# Fitting a minibinder to an arginine-rich face of a GNAT acetyltransferase

This site poses a problem of mixed chemistry. A strand and neighboring helices on a bacterial GNAT family N-acetyltransferase present hydrophobic side chains among many arginines, so a binder has to cover nonpolar surface while accommodating positive charge.

The target sequence: MPAAKILRQQPASRIPSPTMRTDTLRLRPLRPEDEAVVRAAQLALGQEVFTFALGLEPELGWADYLTRLEHNRRGIDLPDGMVASTFLAAVVDGEIVGRTSIRHELTDSLRRDGGHIGYAVIREHRRRGYGRAILRQSIVIARRLGIERILVTCDDSNIGSAKIIESCGGALDSVVARADGRPTRRYWID

The starting 64-residue minibinder: MRFRKSRDDDWYSFEFFDDDGDTAVLRVRIDPDDLLELELVTPNGFEVDEEDIAEAVEIAERLR

Nothing here is measured: every structure and outcome is a computed prediction.

In the starting model, the binder's fourth strand pairs with the target's backbone around Leu25 and Leu27, and its helix lies near target Val140 and Arg144. Each design is made from, and compared with, the best so far, which I call the baseline.

## Design 1: p.Ser6Met

Binder Ser6, in the first strand, has no consistent contact with the target. For p.Ser6Met, the prediction is essentially no change from the baseline. The pose shifts, but methionine finds no steady partner either, so its extra nonpolar surface presumably goes unused. Serine stays.

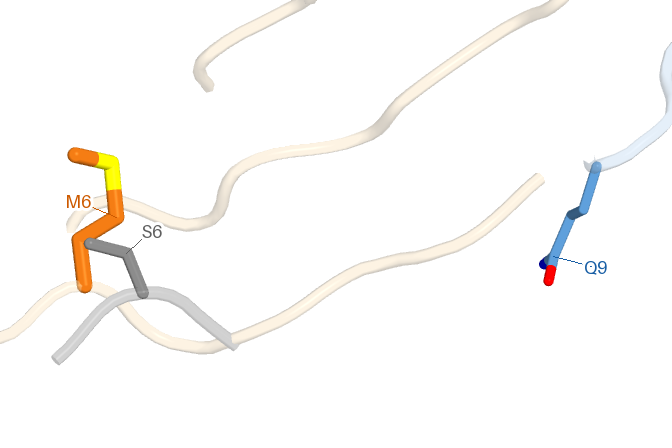
The p.Ser6Met site near target Gln9, with the old side chain gray, the new one orange and target residues blue, as in all the close-ups. Throughout, dashed lines are the polar contacts of just the one model drawn; the text follows the consensus of the predictions, so the two can differ.

## Design 2: p.Lys5Leu, p.Glu15Leu and p.Leu35Ala

Binder Lys5 and Glu15 make no lasting target contacts, while Leu35, in the fourth strand, rests against target Pro29 and Arg73. Together, the substitutions are predicted to leave a far poorer binder, and are dropped. The model cannot place this design reliably. Lost packing or a disturbed binder sheet could be responsible, but the three effects cannot be separated.

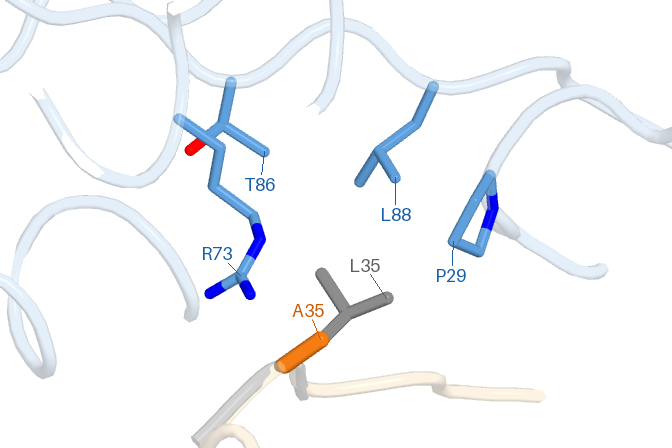
The p.Leu35Ala substitution with target Pro29, Arg73, Thr86 and Leu88.

## Design 3: p.Leu38His and p.Asn44Asp

Binder Leu38 pairs its backbone with target Leu27 and lays its side chain against target Gln137 and Val140. Binder Asn44, in a loop, forms a backbone hydrogen bond with target Arg21. The variant is expected to bind far worse, and the baseline stands. No dependable pose emerges. A polar imidazole may suit leucine's largely nonpolar niche badly, though the aspartate could also contribute.

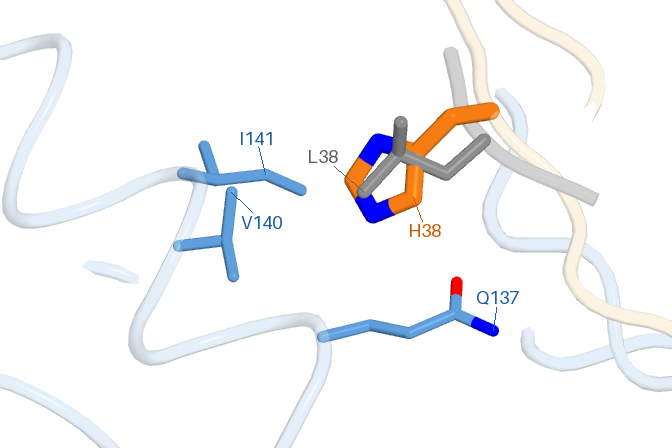
The p.Leu38His variant laid onto the earlier pose, with target Gln137, Val140 and Ile141.

## Design 4: p.Glu15Leu, p.Leu35Gln and p.Glu50Gln

Binder Glu15 has no regular partner, Leu35 meets target Pro29 and Arg73, and helical Glu50 only grazes target Arg136, Ile139 and Val140. Predicted binding deteriorates sharply, and the set is discarded. Again there is no trustworthy pose. Designs 2 and 4 share p.Glu15Leu and both replace Leu35, so either change is a suspect; this one also removes a negative charge near an arginine.

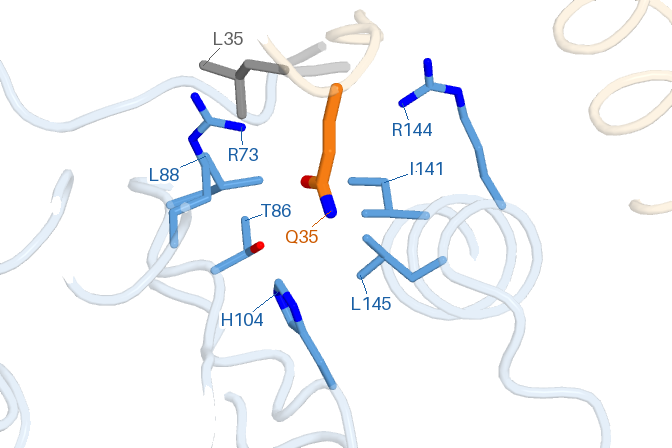
The p.Leu35Gln variant laid onto the earlier pose, with target residues including Arg73, Leu88, Ile141 and Arg144.

## Design 5: p.Leu40Lys

Binder Leu40 hydrogen-bonds backbone to backbone with target Leu25. With p.Leu40Lys, modelled binding is greatly diminished, so leucine stays. The binder no longer has a convincing placement, and here a single substitution is responsible. Lysine can make the same backbone bonds, so I infer a side-chain problem: burying its charge against an already positive surface would be costly.

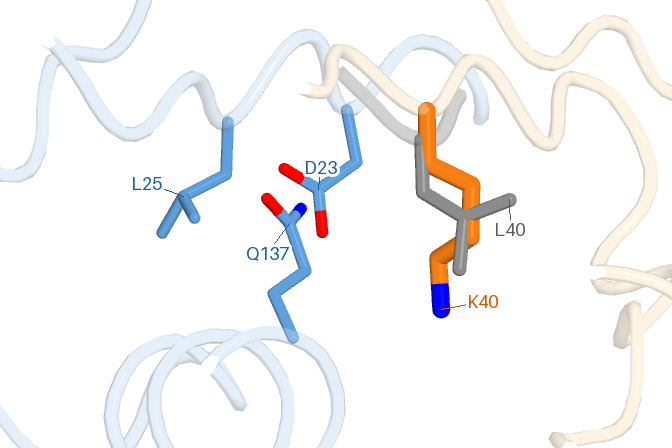
The p.Leu40Lys substitution with target Asp23, Leu25 and Gln137.

## Design 6: p.Val41Arg

Binder Val41, at the end of the fourth strand, sits against target Thr24. The binder bearing p.Val41Arg is predicted to hold the target better, and becomes the baseline. In a shifted pose, arginine keeps the Thr24 contact and reaches target Thr22 too. Neighboring side chains on a strand point in opposite directions, so position 41 probably faces a more open, polar setting than position 40.

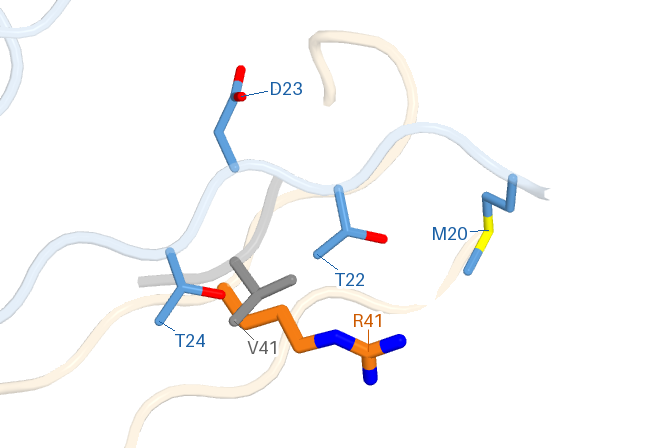
The p.Val41Arg substitution with target Met20, Thr22, Asp23 and Thr24.

## Design 7: p.Glu47Asp and p.Ile53Met

Binder Glu47, in a loop, forms a salt bridge with target Arg132, and helical Ile53 touches target Val140. The pair is a predicted improvement on the baseline, and both are carried forward.

The pose moves. Asp47 bridges target Arg132 and Arg136 and makes a backbone hydrogen bond involving target Gln10, while Met53 contacts both Arg136 and Val140. Elsewhere, binder Glu50 settles against Val140 and binder Asp52 pairs with target Arg8, although binder Arg2 approaches the like-charged target Lys5. Better charge pairing and methionine's flexible reach are both plausible explanations.

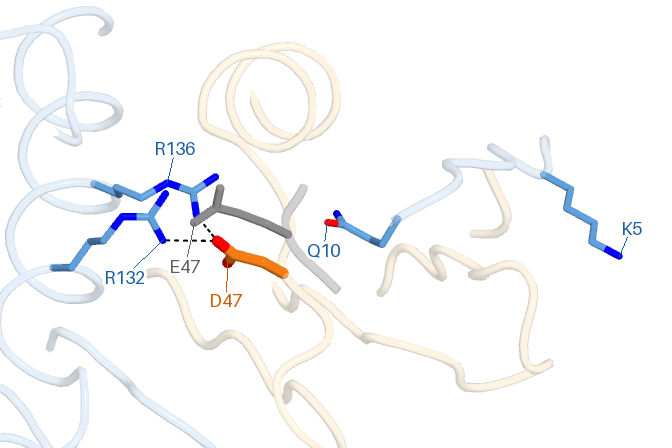
The p.Glu47Asp substitution with target Lys5, Gln10, Arg132 and Arg136.

## Design 8: p.Leu38Ala and p.Glu55Gly

Binder Leu38 covers target Gln137 and Val140, whereas helical Glu55 only brushes target Ile6 and Arg8. These substitutions are predicted to make a much poorer binder, and neither is kept. The pose is too uncertain to read. Alanine would leave a hollow beside the target helix, and glycine could destabilize the binder's own helix.

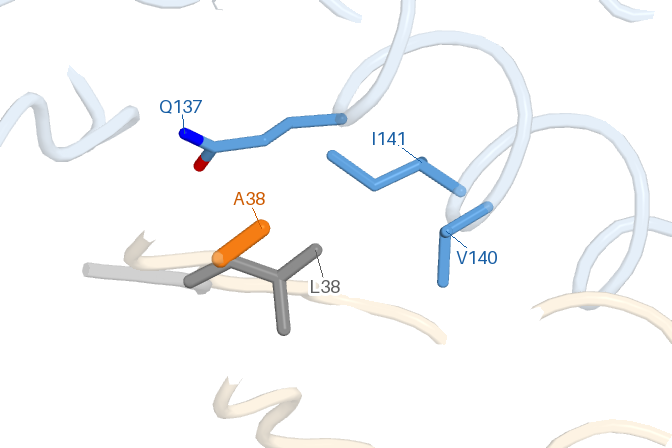
The p.Leu38Ala substitution with target Gln137, Val140 and Ile141.

## Design 9: p.Leu36Ile

Binder Leu36 lies against target Ile141 and Arg144. The p.Leu36Ile variant is expected to bind about equally well, so leucine stays. Isoleucine keeps both partners, suggesting that either shape will serve. As the pose shifts, binder Val57 meets target Val140 and Arg144, while the Glu50 packing and Asp52 salt bridge gained in design 7 disappear.

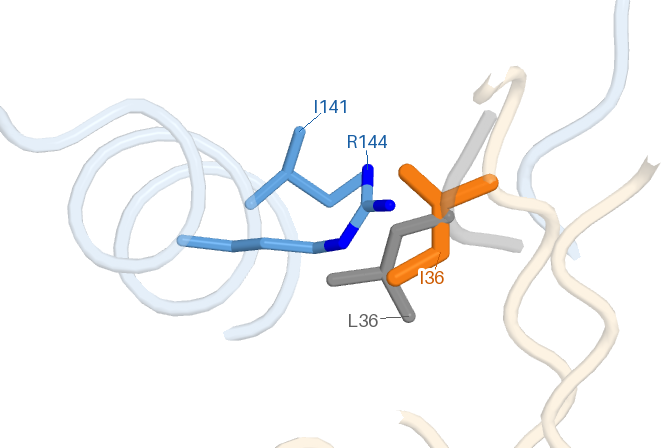
The p.Leu36Ile substitution with target Ile141 and Arg144.

## Design 10: p.Asp18Asn and p.Arg41Ser

In the current baseline, binder Asp18 touches target Gln10 and binder Arg41 touches target Thr22. Predicted binding persists more or less unchanged, and the pair is not adopted. Asn18 has no steady contact, while Ser41 sits against target Thr24 and hydrogen-bonds to it. A short polar side chain apparently can stand in for arginine, although opposing effects could be cancelling.

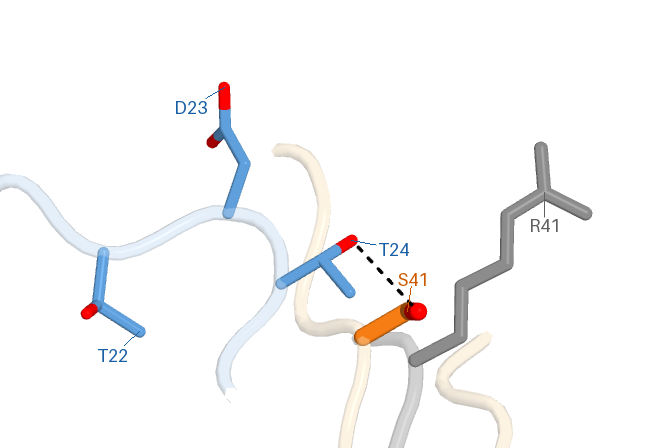
The p.Arg41Ser substitution with target Thr22, Asp23 and Thr24.

## Design 11: p.Arg2Gln and p.Leu38Val

Binder Arg2 lies against target Lys5 despite their like charges, and binder Leu38 spans target Gln137 and Val140. In this mutant, modelled binding is diminished, and the baseline holds.

Gln2 loses steady contact. Val38 retains the backbone pairing and Gln137 but no longer reaches Val140. Binder Glu37 also leaves target Arg28, and binder Glu50 leaves Val140. Valine is probably too short, consistent with the alanine design, though neither tests position 38 alone.

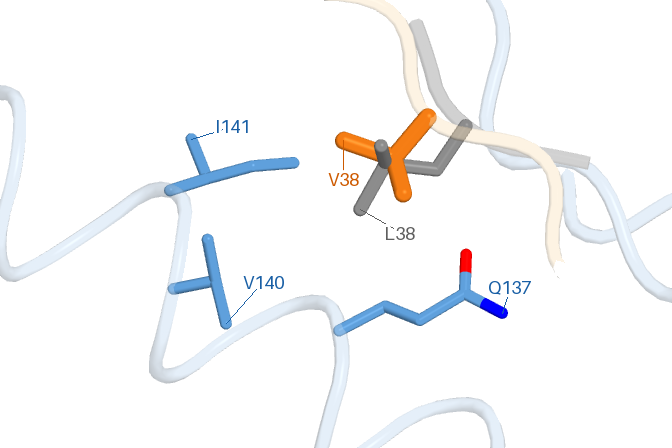
The p.Leu38Val substitution with target Gln137, Val140 and Ile141.

## Design 12: p.Met1Val and p.Leu35Tyr

Binder Met1 rests on target Ile6, and binder Leu35 on target Pro29 and Arg73. The binder bearing both substitutions is predicted to hold far less well, and is set aside. In the shifted pose, Val1 only skims target Ile6 and Leu7. Tyr35 keeps leucine's partners and adds hydrogen bonds to target Glu70 and Arg73. These contacts do not explain so large a loss, and they show that extra hydrogen bonds are no guarantee of improvement.

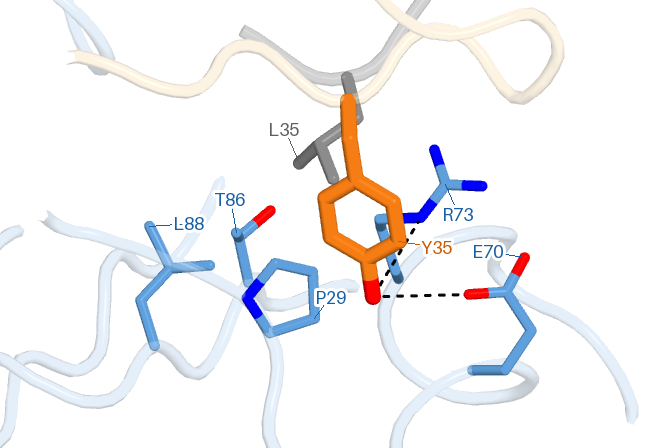
The p.Leu35Tyr substitution with target Pro29, Glu70, Arg73, Thr86 and Leu88.

## Design 13: p.Asp47Glu and p.Ala54Leu

Binder Asp47 engages target Gln10, Arg132 and Arg136, while helical Ala54 scarcely reaches target Val140. The prediction is an improvement, and this becomes the baseline.

The restored Glu47 keeps the Arg132 salt bridge and leans on Arg136. Leu54 covers target Val140 and Arg143, and the pose shifts to bring binder Val57 against target Arg144, though Glu50 leaves Val140 and the Asp52 bridge goes. Leucine plausibly fills space that alanine leaves empty, but it is not tested alone. Both acids at position 47 have now appeared in improved designs.

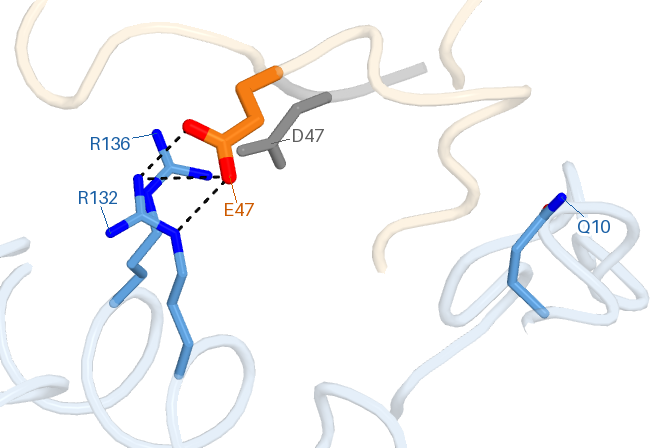
The p.Asp47Glu substitution with target Gln10, Arg132 and Arg136.

## Design 14: p.Glu37Asn, p.Asn44Thr and p.Leu54Trp

Binder Glu37 forms a salt bridge with target Arg26 and touches Arg28 and Pro29. Binder Asn44 now contacts target Met20, and Leu54 meets target Val140 and Arg143. The trio is predicted to leave a poorer binder, and is not kept.

Asn37 makes only glancing contact with Arg26, as does Thr44 with target Arg14. Trp54 lies on target Arg143 and Arg144, away from Val140. The pose shifts, and new salt bridges from binder Asp33 and Glu47 apparently do not compensate. The missing acid, the lost loop contact and the bulky indole could each matter.

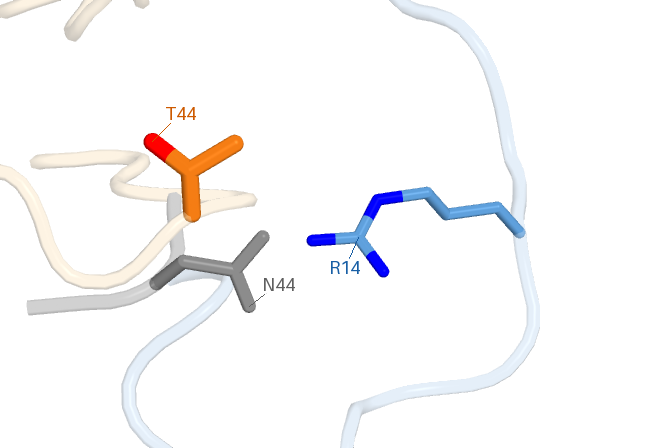
The p.Asn44Thr site near target Arg14, with the old binder laid onto the new pose.

## Design 15: p.Lys5Leu, p.Arg41Ser and p.Glu61Asp

Binder Lys5 has no stable target contact, Arg41 now rests on target Thr24, and helical Glu61 pairs with target Arg144. This variant is expected to bind better, and all three substitutions go forward.

Leu5 remains unengaged, Ser41 hydrogen-bonds to Thr24, and Asp61 keeps the Arg144 salt bridge. Binder Glu50 trades its bridge with target Arg143 for one with Arg136 and regains Val140, while Glu47 stops leaning on Arg136. Shedding two positive charges may suit this basic surface, but p.Arg41Ser brings no predicted gain in design 10, and no single substitution can take the credit.

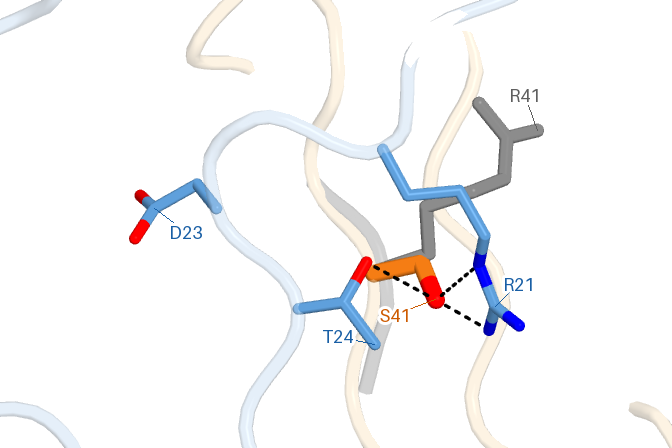
The p.Arg41Ser site with target Arg21, Asp23 and Thr24, with the old binder laid onto the new pose.

## Design 16: p.Leu35Ala and p.Asp49Ser

Binder Leu35 contacts target Pro29 and Arg73, and loop residue Asp49 lies at the fringe of target Arg136. Predicted binding is roughly preserved, and the baseline stays.

Ala35 keeps only Arg73, and Ser49 remains peripheral. Binder Glu39 takes over the salt bridge to target Arg26 from Glu37, and binder Glu47 re-engages Arg136. Leu35 is therefore dispensable in this background. That casts more suspicion on p.Glu15Leu in designs 2 and 4, although the improved interface may simply be more forgiving.

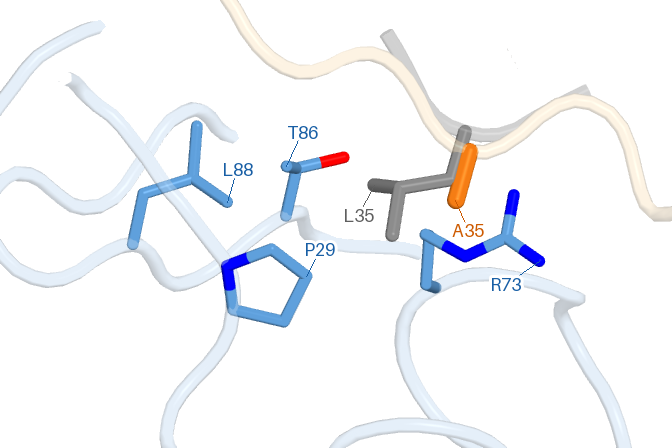
The p.Leu35Ala substitution with target Pro29, Arg73, Thr86 and Leu88.

## What this target wants from a binder

Design 15 is the best overall, with a confidently modelled interface and far better predicted binding than the start. Its net substitutions are p.Lys5Leu, p.Val41Ser, p.Ile53Met, p.Ala54Leu and p.Glu61Asp.

The final sequence: MRFRLSRDDDWYSFEFFDDDGDTAVLRVRIDPDDLLELELSTPNGFEVDEEDMLEAVEIADRLR

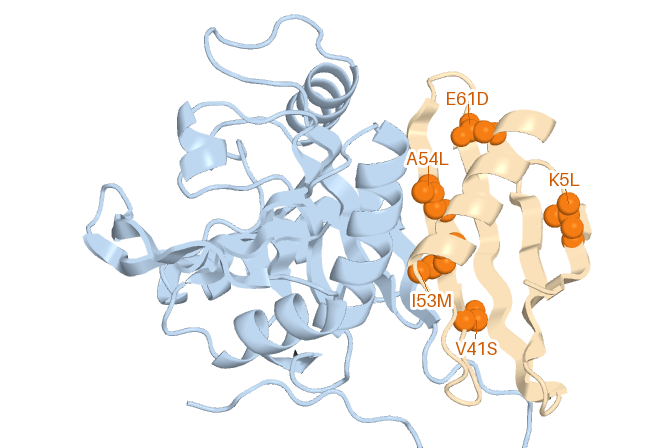
The whole final complex, with the target pale blue, the binder pale orange and side chains that differ from the start shown as orange spheres.

The predictions favor a binder strand that pairs, through positions 38, 40 and 42, with the backbone of target Leu27, Leu25 and Asp23. Its side chains should be aliphatic where they face the target helix: leucine or isoleucine at 36, and leucine at 38 and 40. Position 41 accepts arginine or serine beside target Thr24. On the binder helix, the favored designs carry Met53 and Leu54 over target Val140.

Around this nonpolar center, the models favor acids facing target arginines: binder Asp34 and an acid at 61 for Arg144, Glu37 or Glu39 for Arg26, either acid at 47 for Arg132, and Glu50 for Arg136.

The clearest thing to avoid is lysine at binder position 40. Smaller or polar residues at 38 also look unfavorable, though they are only tested alongside other changes. The same caveat applies to leucine at 15, tyrosine at 35, asparagine at 37, tryptophan at 54 and glycine at 55, each of which appears only in designs predicted to bind worse.